We began with a 66-residue minibinder that lay against its target with its third strand paired to a target strand and its second helix resting on a target helix. That target was a cyclic-phosphate processing Receiver domain-containing protein from unclassified Caudoviricetes.

The target sequence: MKIWVDDERPMPWTDGIRDITRIHATTSEEAIQWLEAWRRNNAQRDRPLGYMVDEVSLDHDLGGDDTGMKVLDWMIEHEVWPQELTIHTSNPPARKQMLAAANAEAPEWVNISVIYDHLKKEDSE

The starting binder: MDLIERFIARVKEKIPHFEVKITEEGDWITIEILNLRTGRVYRMEVPKSRFEEFLDFILNFLELQQ

Predicted complex (target, then binder):
Amino acid sequence: MKIWVDDERPMPWTDGIRDITRIHATTSEEAIQWLEAWRRNNAQRDRPLGYMVDEVSLDHDLGGDDTGMKVLDWMIEHEVWPQELTIHTSNPPARKQMLAAANAEAPEWVNISVIYDHLKKEDSE
Amino acid sequence: MDLIERFIARVKEKIPHFEVKITEEGDWITIEILNLRTGRVYRMEVPKSRFEEFLDFILNFLELQQ
């Protein structure tokens, strides 16, 4: 299962990956509720049935005061982690902060990476 | 009986202010759920072979949205 957390941008198209459930969450609250629903469901079953959280991908700025850091903080507090955590924000201070927090708190088996949005048109003025 | 029809019926019975649209395309199921009270839309794409595994998970999520 892949969760894309972004208030504006849709999940990027990825050819050849067709056997993974894809969820687009537009707020930190929605993302947390998907992870909570997964945790509750998973506690009654062994994880090997293929509804592991394969990836969570976080933007930081989710509109208003809402942030992807709230999702990361929830994951740290409740010890809920995907196999892969990606940070796709174009906000450099937030990206650095989120990356540092994730690297400090995540179990060693979690793959942590950054996705750069180098295709932003505003940057090519 | 079709699992998709059972899922839609369960949502209508338990969470009637949610409208569910399911589109099947080859091996995929696209689920769009509209909360009529808030106007929020939930979107997911589920492999058809895994839809039964995700039924209770999706229902649990929707109940949290009330």

The binder's Glu45 paired backbones with target Arg22, while its Met44, Phe57 and Phe61 gathered around target Trp34. Every structure and outcome here came from computational prediction, and nothing was measured.

The first trial combined Glu53Ser and Phe57Ala. Glu53 had grazed target Leu49 and Tyr51, while Phe57 had lain against target Met1, Ile23, Trp34, Ala37 and Trp38. By the model's reckoning, the variant was a weaker binder than the start. No reliable pose emerged. Losing the ring was a plausible cause, though neither substitution was tested alone.

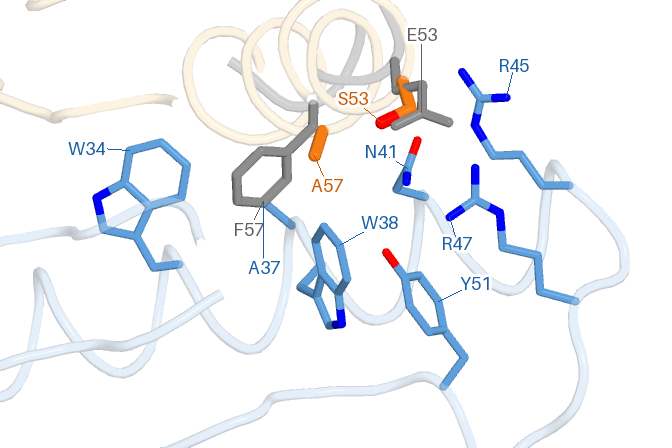
Phe57Ala and Glu53Ser with target Trp34, Ala37, Trp38 and Tyr51, showing old side chains in gray, new ones in orange and target residues in blue. Only one of the repeated predictions is pictured each time, with dashes for its possible hydrogen bonds; the description keeps to bonds found in a majority of the models.

Phe61Trp enlarged a helix residue that had touched target Glu30, Gln33 and Trp34. As a variant of the starting design, it was predicted to bind more weakly. The tryptophan met target Gln33, Trp34 and Ala37, and binder Phe57 lost target Ile23, suggesting that the bulk disturbed nearby packing.

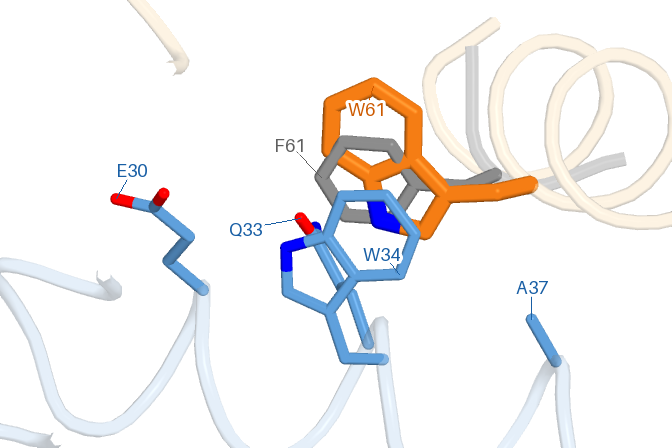
Phe61Trp with target Glu30, Gln33, Trp34 and Ala37.

Next came Met44Ile on the third strand, where methionine had leaned on target Trp34. So here was the deal with this variant: it bound better in the model, and it became the working design. Isoleucine reached both Ile23 and Trp34 of the target. Its branched shape suits strands and probably filled this hydrophobic spot more snugly.

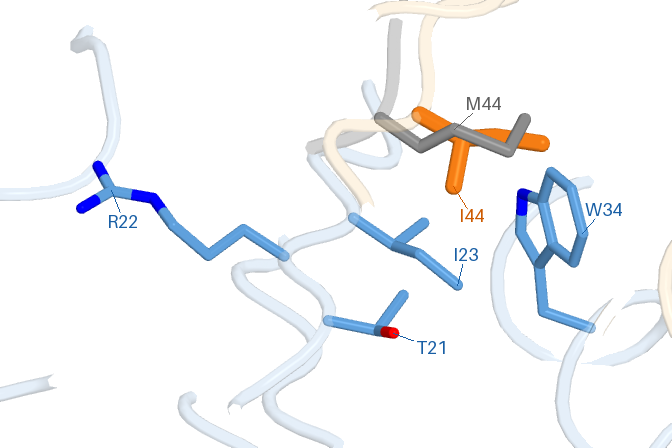
Met44Ile with target Ile23 and Trp34.

Gln65Asn shortened a residue near the binder's end that had hydrogen-bonded to target Gln33. The model reckoned it about as good a binder as the working design, and it was not kept. Asparagine made the same bond, so either length apparently served.

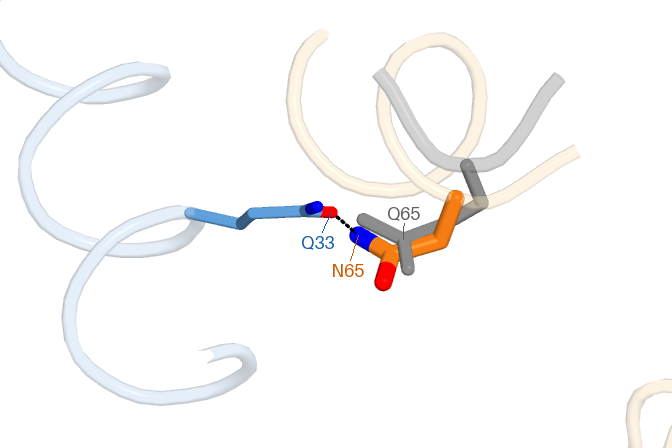
Gln65Asn with target Gln33.

Pro47Leu replaced a third-strand proline nestled against target Asp19, Ile20 and Thr21. As a variant of the working design, it was a weaker predicted binder. Leucine retained only Asp19 of those three, so the compact ring seemed to fit this target loop better.

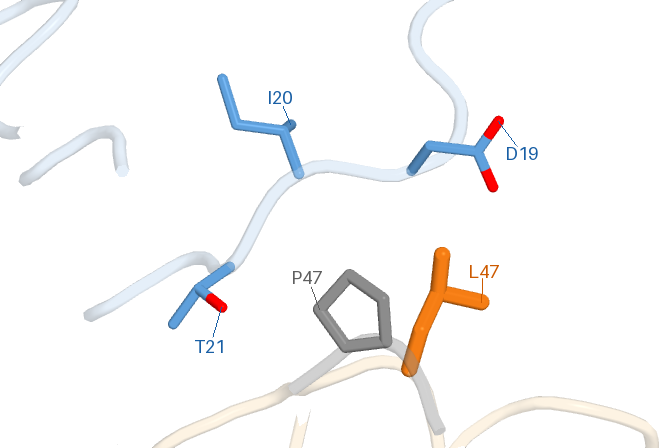
Pro47Leu with target Asp19, Ile20 and Thr21.

Phe61Leu removed the ring beside target Glu30, Gln33 and Trp34. Here the story was that modelled binding became far worse. The binder adopted a different pose, with its Leu61 against target Leu49 and Tyr51. With both a larger and a smaller replacement faring worse, the original site appeared to prefer phenylalanine's shape.

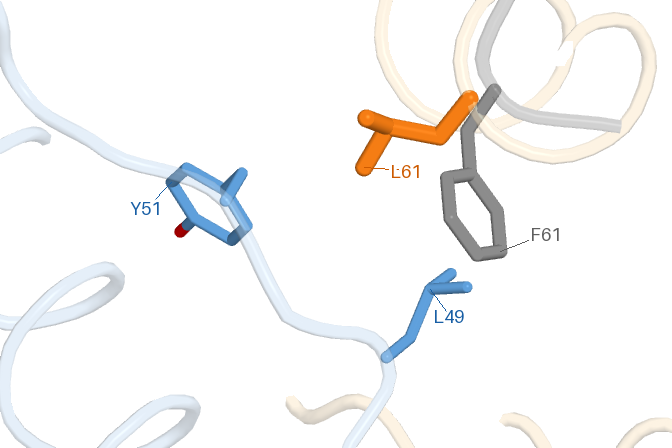
Phe61Leu with target Leu49 and Tyr51, the earlier binder overlaid on the variant's pose.

The next trial paired Arg43Glu with Glu53Gln. Arg43, on the third strand, had skimmed target Arg22, Ile23 and His24, and Glu53 had made a backbone hydrogen bond with target Arg45. By the model's reckoning, this was a far weaker binder than the working design. It could not be placed with confidence. Reversing a charge may have mattered, but the contacts left the cause open.

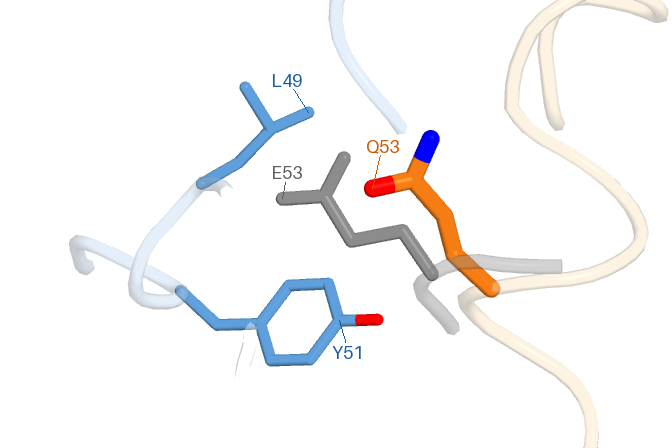
Glu53Gln with target Leu49 and Tyr51.

Trp28Asp came with Gln65Asn. Trp28, on the second strand, had rested on target Ile20 and Arg22, and Gln65 had bonded to target Gln33. Set against the working design, the pair was predicted to be about equally effective, and it was left behind. Asp28 formed a salt bridge with target Arg22, perhaps offsetting the lost packing, while Asn65 preserved the hydrogen bond.

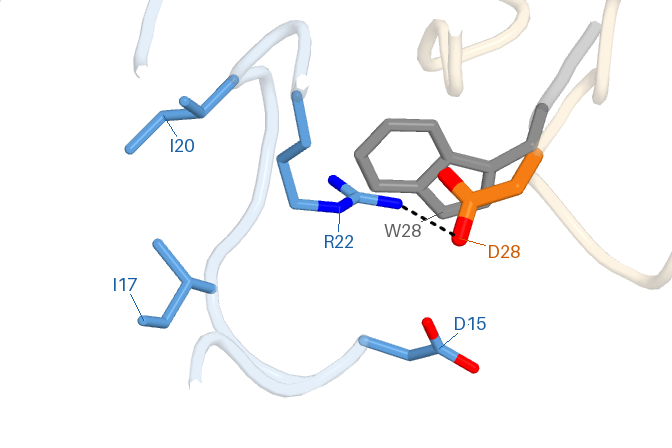
Trp28Asp with target Ile20 and Arg22.

Gln65Asn then appeared alongside Arg40Lys. The binder's Arg40, on the third strand, had formed a salt bridge with target Glu29, and its Gln65 had held target Gln33. So here was the deal: predicted binding stayed about the same, and the working design stood. Asn65 kept its bond while Lys40 found no lasting partner, suggesting that the bridge contributed little.

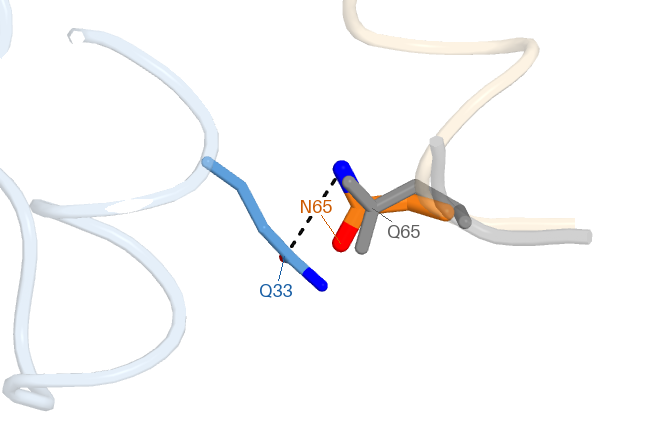
Gln65Asn beside target Gln33.

Pro47His revisited the proline against target Asp19, Ile20 and Thr21. The model judged this variant a weaker binder than the working design. Like leucine, histidine touched only Asp19 of the three, reinforcing the inference that proline's shape mattered.

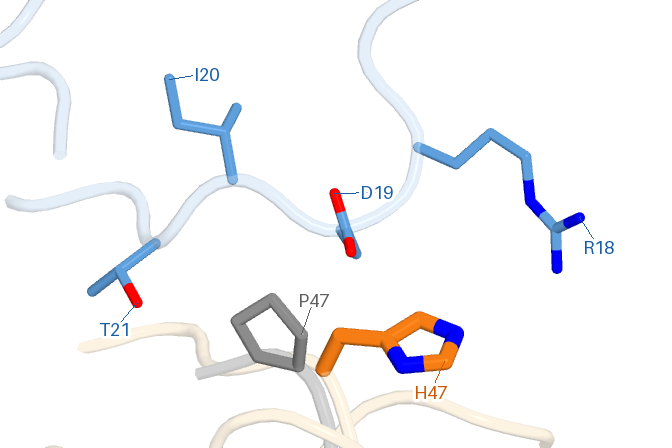
Pro47His with target Arg18, Asp19, Ile20 and Thr21.

Gln65His put a ring in place of the amide that had bonded to target Gln33. As a variant of the working design, it was expected to bind about equally well, and it was not adopted. Histidine lay against that same residue and hydrogen-bonded to its backbone, so the position seemed content with several polar side chains.

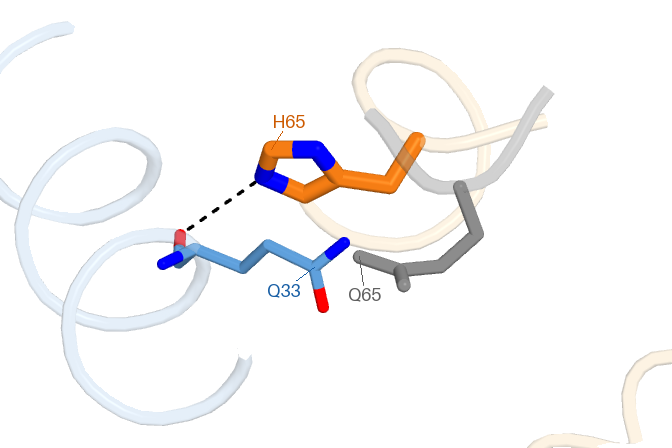
Gln65His with target Gln33.

Ser49Arg and Leu64Phe arrived together. Ser49, in a loop, had hydrogen-bonded to target Asp19, and Leu64, on the second helix, had touched target Gln33, Glu36, Ala37 and Arg40. The upshot was better predicted binding, and both entered the working design. Arg49 made a salt bridge with target Asp19, while Phe64 settled on target Arg40 alone. Binder Arg43 also gained a backbone pairing with target His24, and binder Asn60 a hydrogen bond to target Arg40. The charge pair and the longer strand pairing may have helped, but neither substitution could take sole credit.

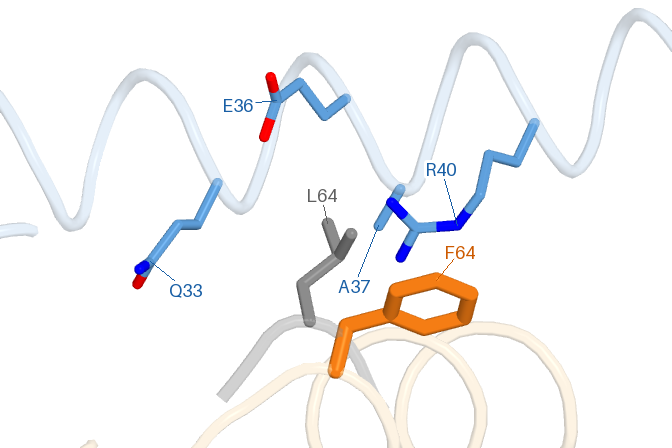
Leu64Phe with target Gln33, Glu36, Ala37 and Arg40.

Ile44Asp placed a charge where isoleucine had met target Ile23 and Trp34. By the model's reckoning, it bound far more weakly than the working design. There was no dependable pose, probably because burying a carboxylate among hydrophobic groups strips away its water without supplying new partners.

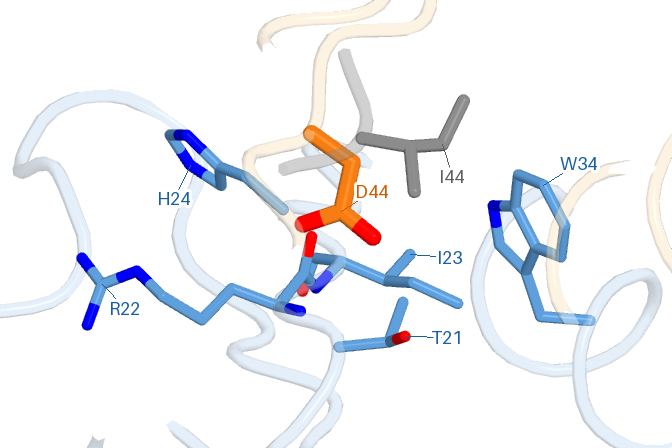
Ile44Asp overlaid on the earlier design's pose, with target Ile23 and Trp34.

Asp27Asn neutralized a binder loop residue that had no persistent contact with the target. Relative to the working design, it was about equally effective in the prediction, and it was not retained. Asparagine found no steady partner either, which likely explained the indifference.

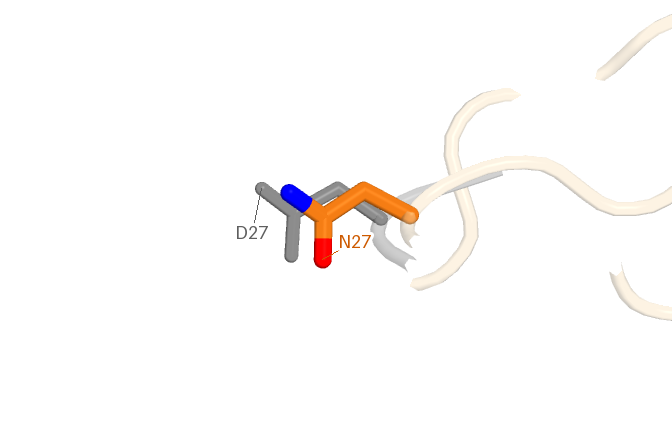
Asp27Asn, with no target residue near enough to draw.

Arg43Trp and Ile44Gln changed neighbors on the third strand. Arg43 had paired backbones with target His24, and Ile44 had pressed against target Ile23 and Trp34. Here was the deal with this pair: computed binding was far worse. The model found no convincing placement. A polar group at binder position 44 was again a suspect, although the tryptophan may have contributed.

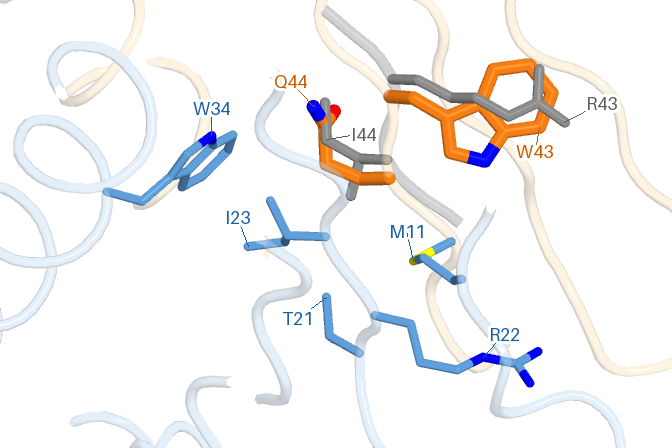
Ile44Gln and Arg43Trp with target Arg22, Ile23 and Trp34.

Another trial joined Arg40Lys to Glu45Tyr. Binder Arg40 had bridged to target Glu29, while Glu45 had held target Arg22 through backbone pairing, packing and a salt bridge. The model reckoned this a stronger binder than the working design, so both were carried forward. Tyr45 gave up the salt bridge, kept the other contacts and added target Trp13, while Lys40 had no steady partner. Aromatic packing seemed the likelier explanation, since Arg40Lys had been in a neutral pair earlier, but the tyrosine was never tested alone.

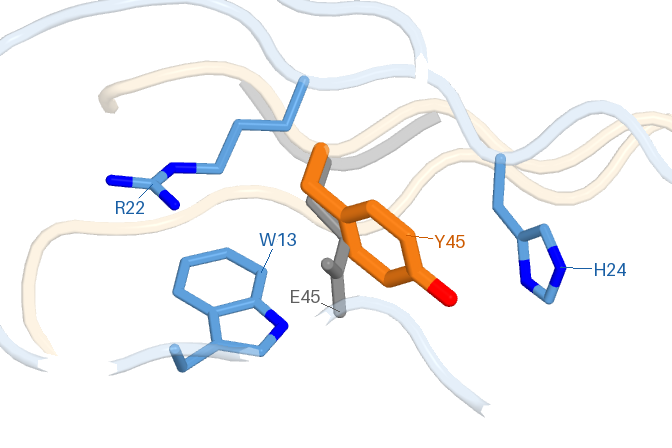
Glu45Tyr with target Trp13, Arg22 and His24.

Arg43Glu, now by itself, reversed the charge of the residue whose backbone paired with target His24. As a variant of the working design, it was a weaker predicted binder. Glutamate kept that pairing and even added a hydrogen bond to the same histidine, so the contacts did not explain the decline.

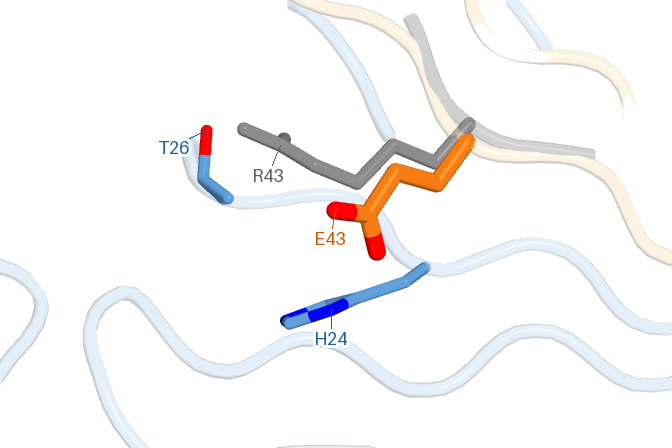
Arg43Glu with target His24 and Thr26.

The best design overall therefore carried Arg40Lys, Met44Ile, Glu45Tyr, Ser49Arg and Leu64Phe. It was predicted to bind far better than the start, with a confidently modelled interface.

Its sequence: MDLIERFIARVKEKIPHFEVKITEEGDWITIEILNLRTGKVYRIYVPKRRFEEFLDFILNFLEFQQ

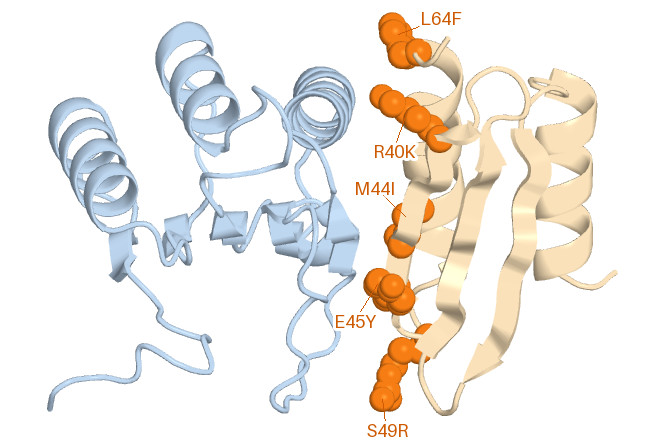
The whole final complex, with the target pale blue, the binder pale orange and side chains that differ from the start as orange spheres.

So what did this target want? The predictions favored a binder strand paired with the backbone of target Arg22 and His24, with a branched hydrophobic residue at binder position 44 against target Ile23 and Trp34, and proline at 47 against the target loop. On the binder's helix, they favored phenylalanines at 57 and 61 around target Trp34, with the more direct evidence at 61. As members of paired substitutions, they also favored tyrosine at 45 by target Trp13, arginine at 49 by target Asp19 and phenylalanine at 64 by target Arg40.

Binder positions 27, 28, 40 and 65 appeared to tolerate what was tried. The predictions argued against a charged or polar side chain at 44, glutamate at 43, bulkier replacements for the proline at 47, and either enlarging or removing the ring at 61.